The starting design is a 63-residue minibinder whose two helices, joined by a loop, lie against a mostly helical face of its target, the plasmid maintenance system killer protein from Alphaproteobacteria.

Target sequence: MEIESIRHKGLRRFFETGNVKGLVGDTTRLRKMLAFIDAAESFGELSVPPNFGLHELTGDRKGSWSMTVTRNWRMTFGVNAEGALIDLDLEDYHGA

Starting binder: MSEEERELREFEQRRMREFFEAVDRQPGLSFEELRELERAFMKEFRREVREFREELRRRRGLR

Backbone model:
């Protein structure tokens, strides 16, 4: 899958250079998730890994998607009209 | 979910789990090496899924 834009600075640095400075959560898992996203050929393939927890957000965030990095961190993104991922971000999650 | 859909989902999840467990046993992979490994796996995975679907279809056709 093409990644058109990355909002999180640490995630962008890692994707472009391999440098993990500024990444939060589980860097080993983030590497695997990013490499998988890069290898995927369709959005549907992102739902196959059993522990990624891919789901669409609700309410004001409808149209955005979330994957679980750790209990406290989510990777979030949108999808543009061409099927590329946009605005990749890492969000601190404290859900109830 | 039909029984066939459940079997396919379980097959997909098992193969994906096995792959990531194998990756976890290879410490020190660079990001480029990991990308190459995942691309190779996904190519094989898609072939395996296609073959599994065909087998499920053949079972249904044998009624």

The binder's Met16, Phe20 and Met42 gather around target Phe36, while its Phe31 reaches target Phe14 and Phe15. Salt bridges link binder Asp24 to target Lys32, binder Arg35 and Arg39 to target Asp38, and binder Arg46 to target Glu41 and Glu45.

All structures here are modelled, and binding effects are computed from them rather than measured. Each variant makes substitutions in the reference, the best binder so far, and is compared with it.

What happens on changing glutamate 12 to methionine and phenylalanine 45 to tyrosine?

Prediction: Binding is stronger, and this variant becomes the reference. Met12 keeps the contact with target Val48, plausibly suiting that nonpolar side chain better than a charge does, while Tyr45 only grazes it. Binder Gln13 also gains a hydrogen bond to that valine's backbone. Neither substitution can be credited alone.

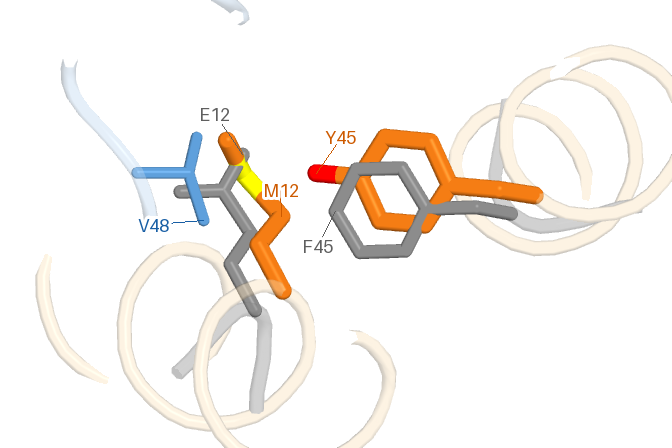
Glutamate 12 to methionine and phenylalanine 45 to tyrosine beside target Val48, with old side chains gray, new ones orange and target residues blue. Here and below, any dashes link polar atoms that lie close in one sampled model; the description keeps to bonds found in a majority of the models.

How about glutamate 38 to tryptophan with arginine 46 to asparagine?

Prediction: Binding is much weaker. Trp38 still meets target Phe36 but loses the hydrogen bond to its backbone, and the short, neutral Asn46 gives up the salt bridges to target Glu41 and Glu45.

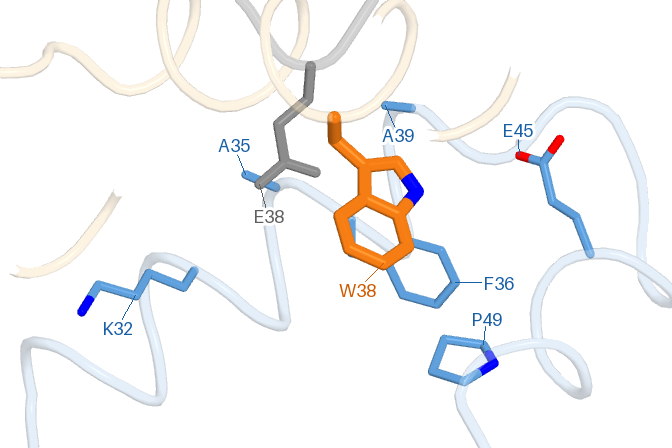
Glutamate 38 to tryptophan, near target Ala35, Phe36 and Pro49.

What follows from aspartate 24 to glutamate and serine 30 to glycine?

Prediction: The pair weakens binding. Glu24 keeps the salt bridge to target Lys32, and Ser30 had only brushed target Arg31, so the contacts explain little. Glycine may loosen the loop.

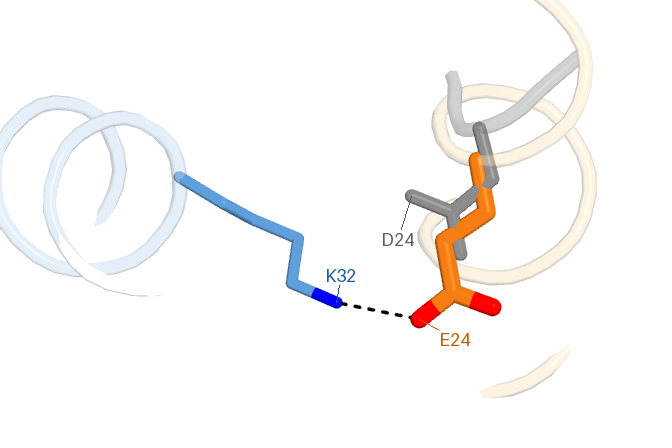
Aspartate 24 to glutamate, beside target Lys32.

What about aspartate 24 to asparagine and arginine 35 to phenylalanine?

Prediction: Binding weakens greatly, and the binder cannot be placed reliably. Both substitutions remove charges that paired with the target, at Lys32 and Asp38, which may be the cause.

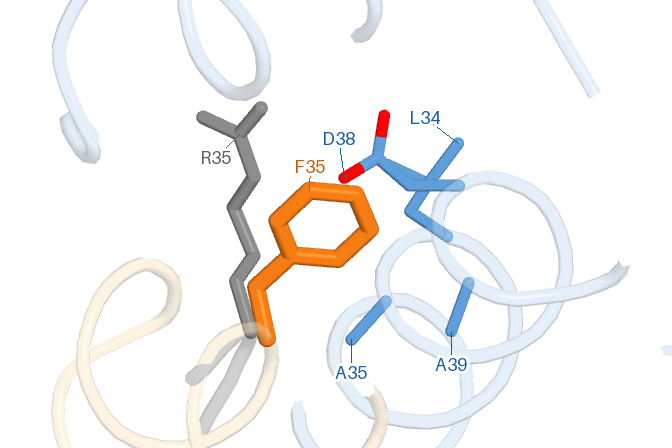
Arginine 35 to phenylalanine, overlaid on the reference pose near target Ala35 and Asp38.

How does the binder take methionine 12 to tyrosine and leucine 34 to tyrosine?

Prediction: Binding is far weaker, with no dependable bound arrangement. Met12 lay against target Val48, and Leu34 against target Arg31, Lys32 and Ala35. Bulky rings may not fit one or both spots.

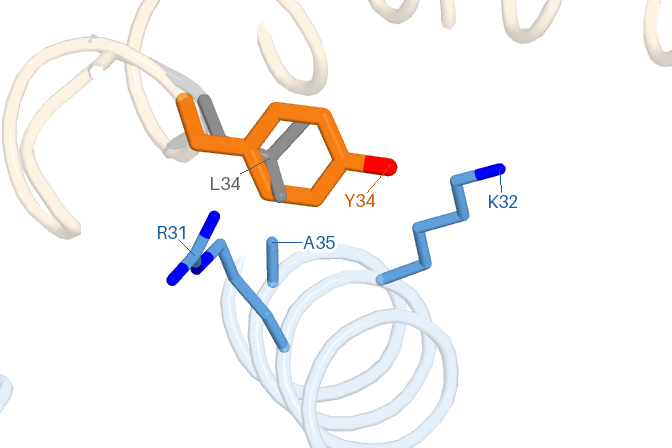
Leucine 34 to tyrosine, among target Arg31, Lys32 and Ala35.

What comes of leucine 29 to aspartate and methionine 42 to tyrosine?

Prediction: These weaken binding sharply and leave the binder's position uncertain. Flexible Met42 fitted among target Phe36, Ala39 and Glu45, where a rigid ring might clash. Asp29 could also disturb the loop's backbone hydrogen bond to target Arg31.

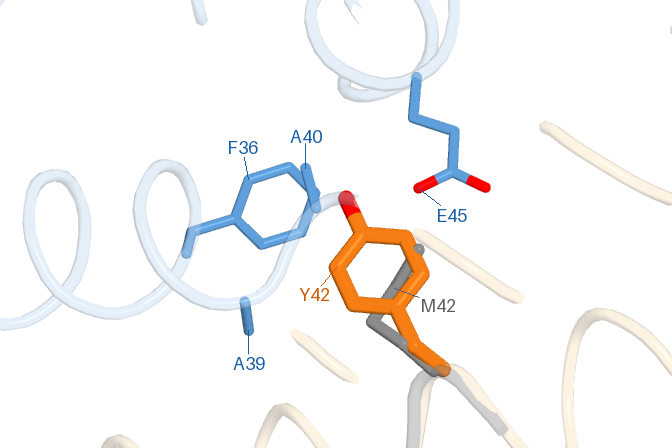
Methionine 42 to tyrosine, near target Phe36, Ala39 and Glu45.

And leucine 29 to isoleucine with methionine 42 to isoleucine?

Prediction: Binding is weaker. Ile29 preserves the loop's hydrogen bond, while Ile42 trades target Glu45 for Ala40 and Glu41. Binder Gln13 and Arg46 lose hydrogen bonds to the target backbone, perhaps because a branched side chain shifts the fit.

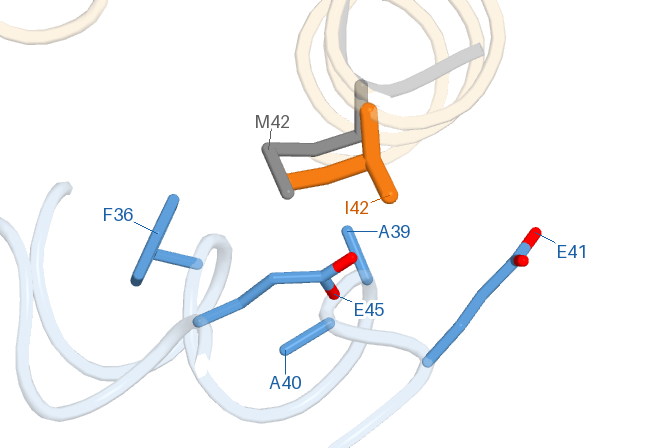
Methionine 42 to isoleucine, with target Phe36, Ala39, Ala40, Glu41 and Glu45.

What is the effect of serine 30 to arginine and leucine 34 to isoleucine?

Prediction: Binding is about the same, so the reference stays. Arg30 finds no lasting partner, and Ile34 keeps target Arg31 but leaves Lys32 and Ala35. The loop's hydrogen bond also goes. The contacts do not explain why these losses cost so little.

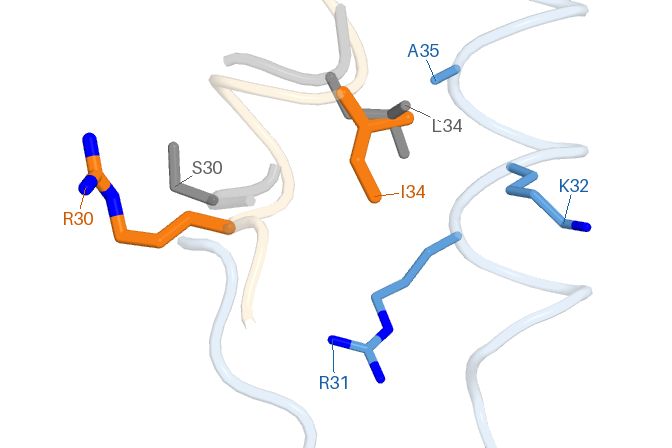
Leucine 34 to isoleucine and serine 30 to arginine, near target Arg31, Lys32 and Ala35.

Where do phenylalanine 20 to leucine and arginine 46 to asparagine lead?

Prediction: Binding is much weaker, and no trustworthy pose emerges. Leucine offers less surface than the ring that met target Lys32, Phe36 and Phe52, and asparagine cannot form salt bridges with the target's glutamates. Either loss could matter.

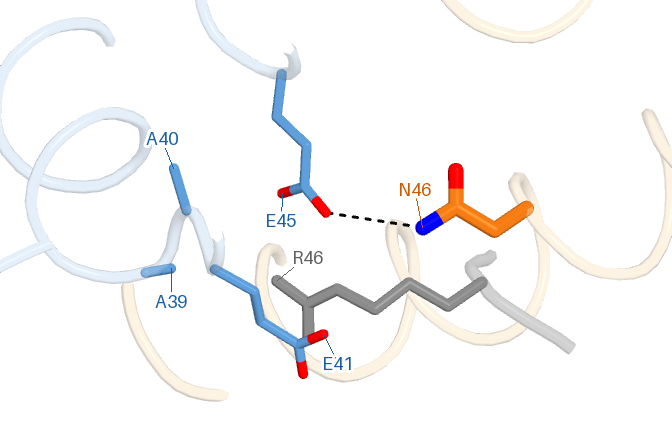
Arginine 46 to asparagine, near target Ala39, Glu41 and Glu45.

How do methionine 16 to arginine and glutamate 38 to methionine fare?

Prediction: Together they weaken binding. Arg16 adds hydrogen bonds to the backbone of target Glu45 and Val48, but binder Gln13 loses its hold on target Val48 and Pro50. Met38 lacks the hydrogen bond to target Phe36. Putting a charge into this largely nonpolar patch may cost more than the new bonds repay.

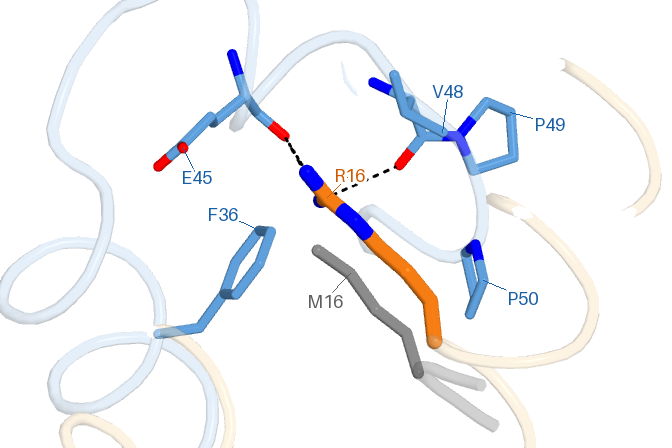
Methionine 16 to arginine, among target Phe36, Glu45, Val48 and Pro50.

What about leucine 29 to phenylalanine and arginine 46 to lysine?

Prediction: Binding is far weaker. Lys46 retains the salt bridges but loses the hydrogen bond to the backbone of target Ala39, and Phe29 loses the loop's bond to target Arg31. Conserving charge is apparently not enough in this pairing.

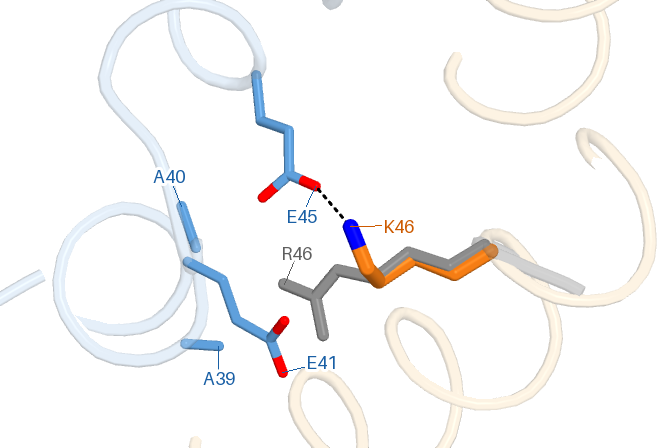
Arginine 46 to lysine, beside target Ala39, Glu41 and Glu45.

What happens with aspartate 24 to tyrosine and leucine 29 to arginine?

Prediction: Binding weakens greatly, leaving no clear docking position. Tyr24 removes the charge that paired with target Lys32, and Arg29 adds a positive one near target Arg31, possibly replacing attraction with repulsion.

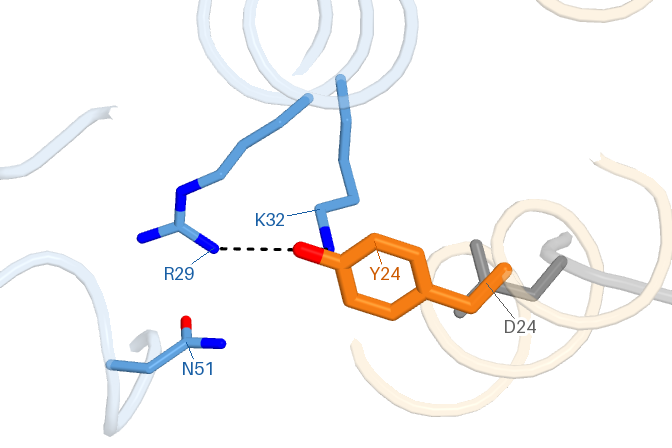
Aspartate 24 to tyrosine, near the target's Arg29, Lys32 and Asn51.

How about arginine 35 to valine with glutamate 38 to methionine?

Prediction: Binding is essentially unchanged, and the reference is kept. The salt bridge to target Asp38 and the hydrogen bond to target Phe36 disappear, but both new side chains rest on target Ala35, and Met38 also touches target Lys32 and Phe36. Nonpolar contact may offset the losses.

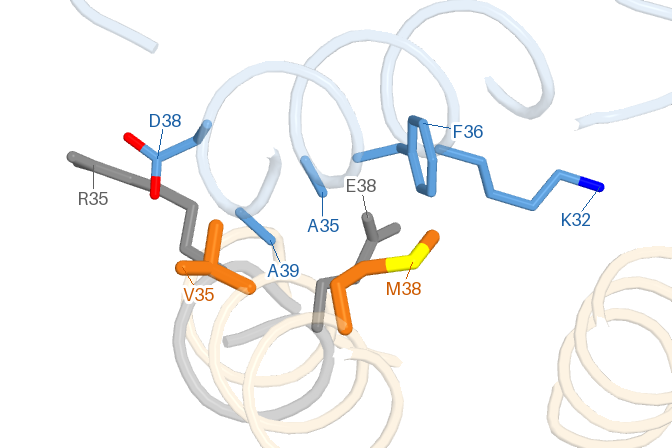
Glutamate 38 to methionine and arginine 35 to valine, with target Lys32, Ala35, Phe36 and Asp38.

What do arginine 9 to tryptophan and phenylalanine 31 to aspartate do?

Prediction: They weaken binding severely. Trp9 exchanges hydrogen bonds with target Ser47 for contact with target Val48. Asp31 gains a salt bridge to target Arg31 but abandons the target's Phe14, Phe15, Leu34 and Ala35, probably a poor trade for covering that hydrophobic patch.

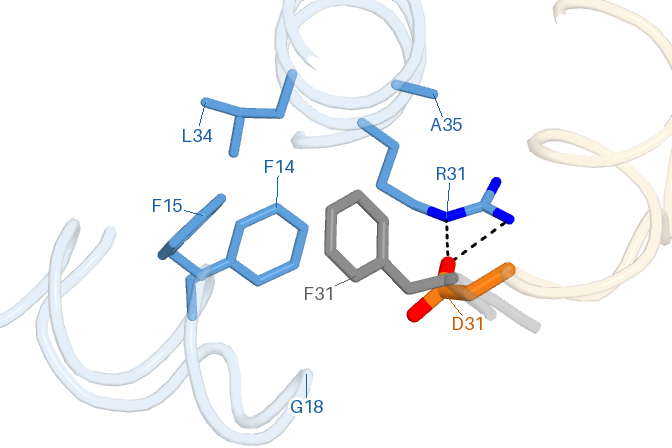
Phenylalanine 31 to aspartate, near target Phe14, Phe15 and Arg31.

What results from leucine 34 to threonine and arginine 35 to glutamate?

Prediction: Binding is much weaker, without a reliable model of the complex. Threonine offers less nonpolar surface to target Lys32 and Ala35, and Glu35 would likely repel target Asp38, which arginine attracted.

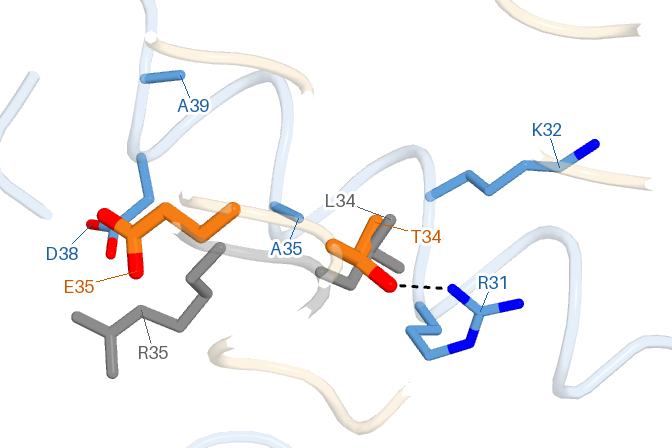
Leucine 34 to threonine and arginine 35 to glutamate, beside target Lys32, Ala35 and Asp38.

And aspartate 24 to proline with arginine 35 to leucine?

Prediction: The pair weakens binding by a wide margin. Leu35 touches target Ala35 and Asp38, but both positions lose their salt bridges, and binder Phe20 slips off target Phe36. Proline may distort the end of the first helix.

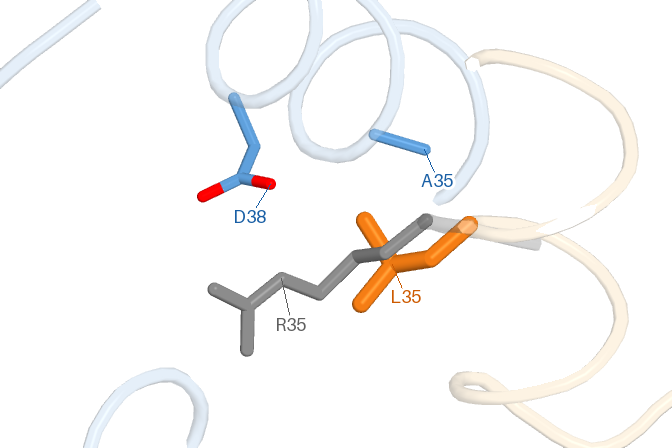
Arginine 35 to leucine, beside target Ala35 and Asp38.

How does the binder respond to valine 23 to glutamine and arginine 39 to isoleucine?

Prediction: Binding is far weaker. Gln23 still meets target Lys32, and Ile39 stays on target Ala39 but cannot form the salt bridge to target Asp38. Binder Gln13, Leu34 and Met42 also lose contacts, suggesting a broader shift.

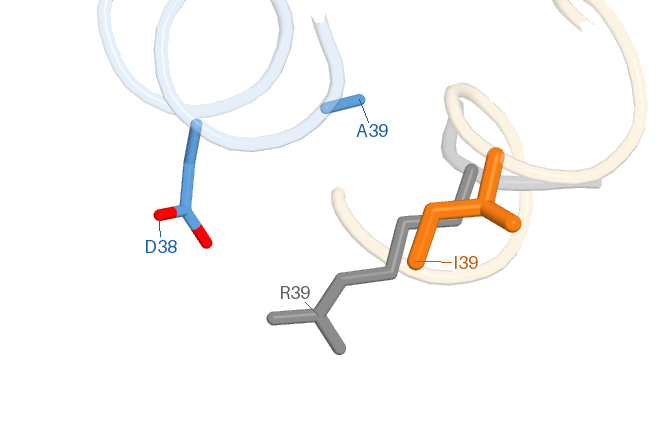
Arginine 39 to isoleucine, beside target Asp38 and Ala39.

What comes of leucine 29 to isoleucine and tyrosine 45 to tryptophan?

Prediction: Binding is stronger, and both substitutions join the reference. Where tyrosine only skimmed target Val48, the larger Trp45 lies against both Val48 and Glu45 of the target. Ile29 keeps the backbone hydrogen bond to target Arg31. The broader ring is a plausible cause, though no variant isolates it.

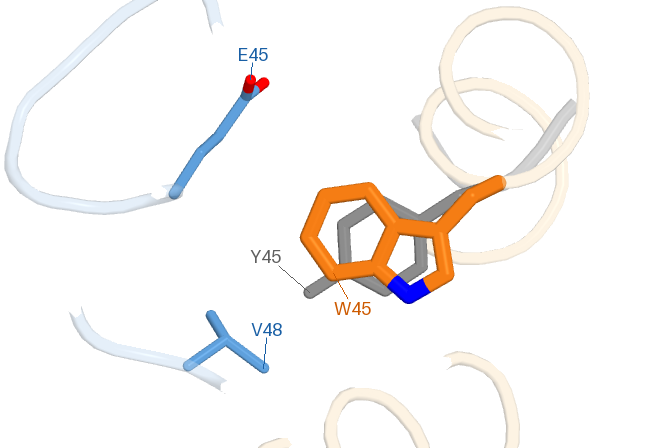
Tyrosine 45 to tryptophan, beside target Glu45 and Val48.

This last variant is the best overall, with predicted binding much stronger than at the start and a confidently modelled interface. Its net substitutions are glutamate 12 to methionine, leucine 29 to isoleucine and phenylalanine 45 to tryptophan.

Final binder: MSEEERELREFMQRRMREFFEAVDRQPGISFEELRELERAFMKEWRREVREFREELRRRRGLR

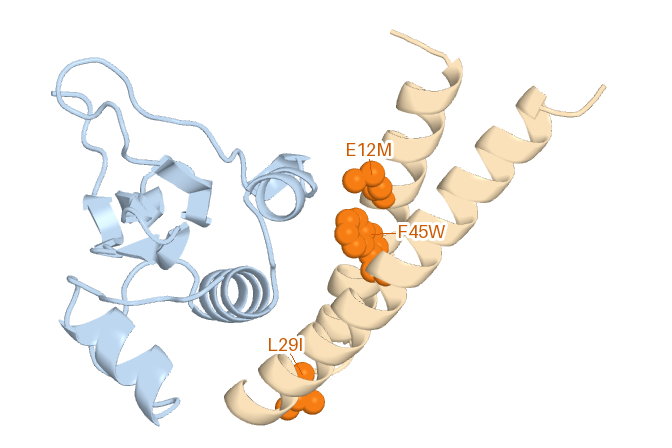
The final complex, with the target pale blue, the binder pale orange and side chains that differ from the start as orange spheres.

Because substitutions came in pairs, the lessons for single positions are inferences. The predictions favor nonpolar cover for the target's hydrophobic surface: binder Met12 and a broad ring at 45 around target Val48, binder Met16, Phe20 and flexible Met42 around target Phe36, and binder Phe31 against target Phe14 and Phe15. Leucine or isoleucine suits binder positions 29 and 34.

Around that core, the predictions favor complementary charges: binder Asp24 for target Lys32, binder Arg39 for target Asp38, and binder Arg46 for target Glu41, Glu45 and the nearby backbone. Binder Arg9 and Gln13 supply further hydrogen bonds, while positions 35 and 38 tolerate valine and methionine together. In the binder, the predictions argue against charges at 16, 29 or 31, aromatic rings at 29, 34, 38 or 42, an acid at 35, and replacing Asp24 or Arg46.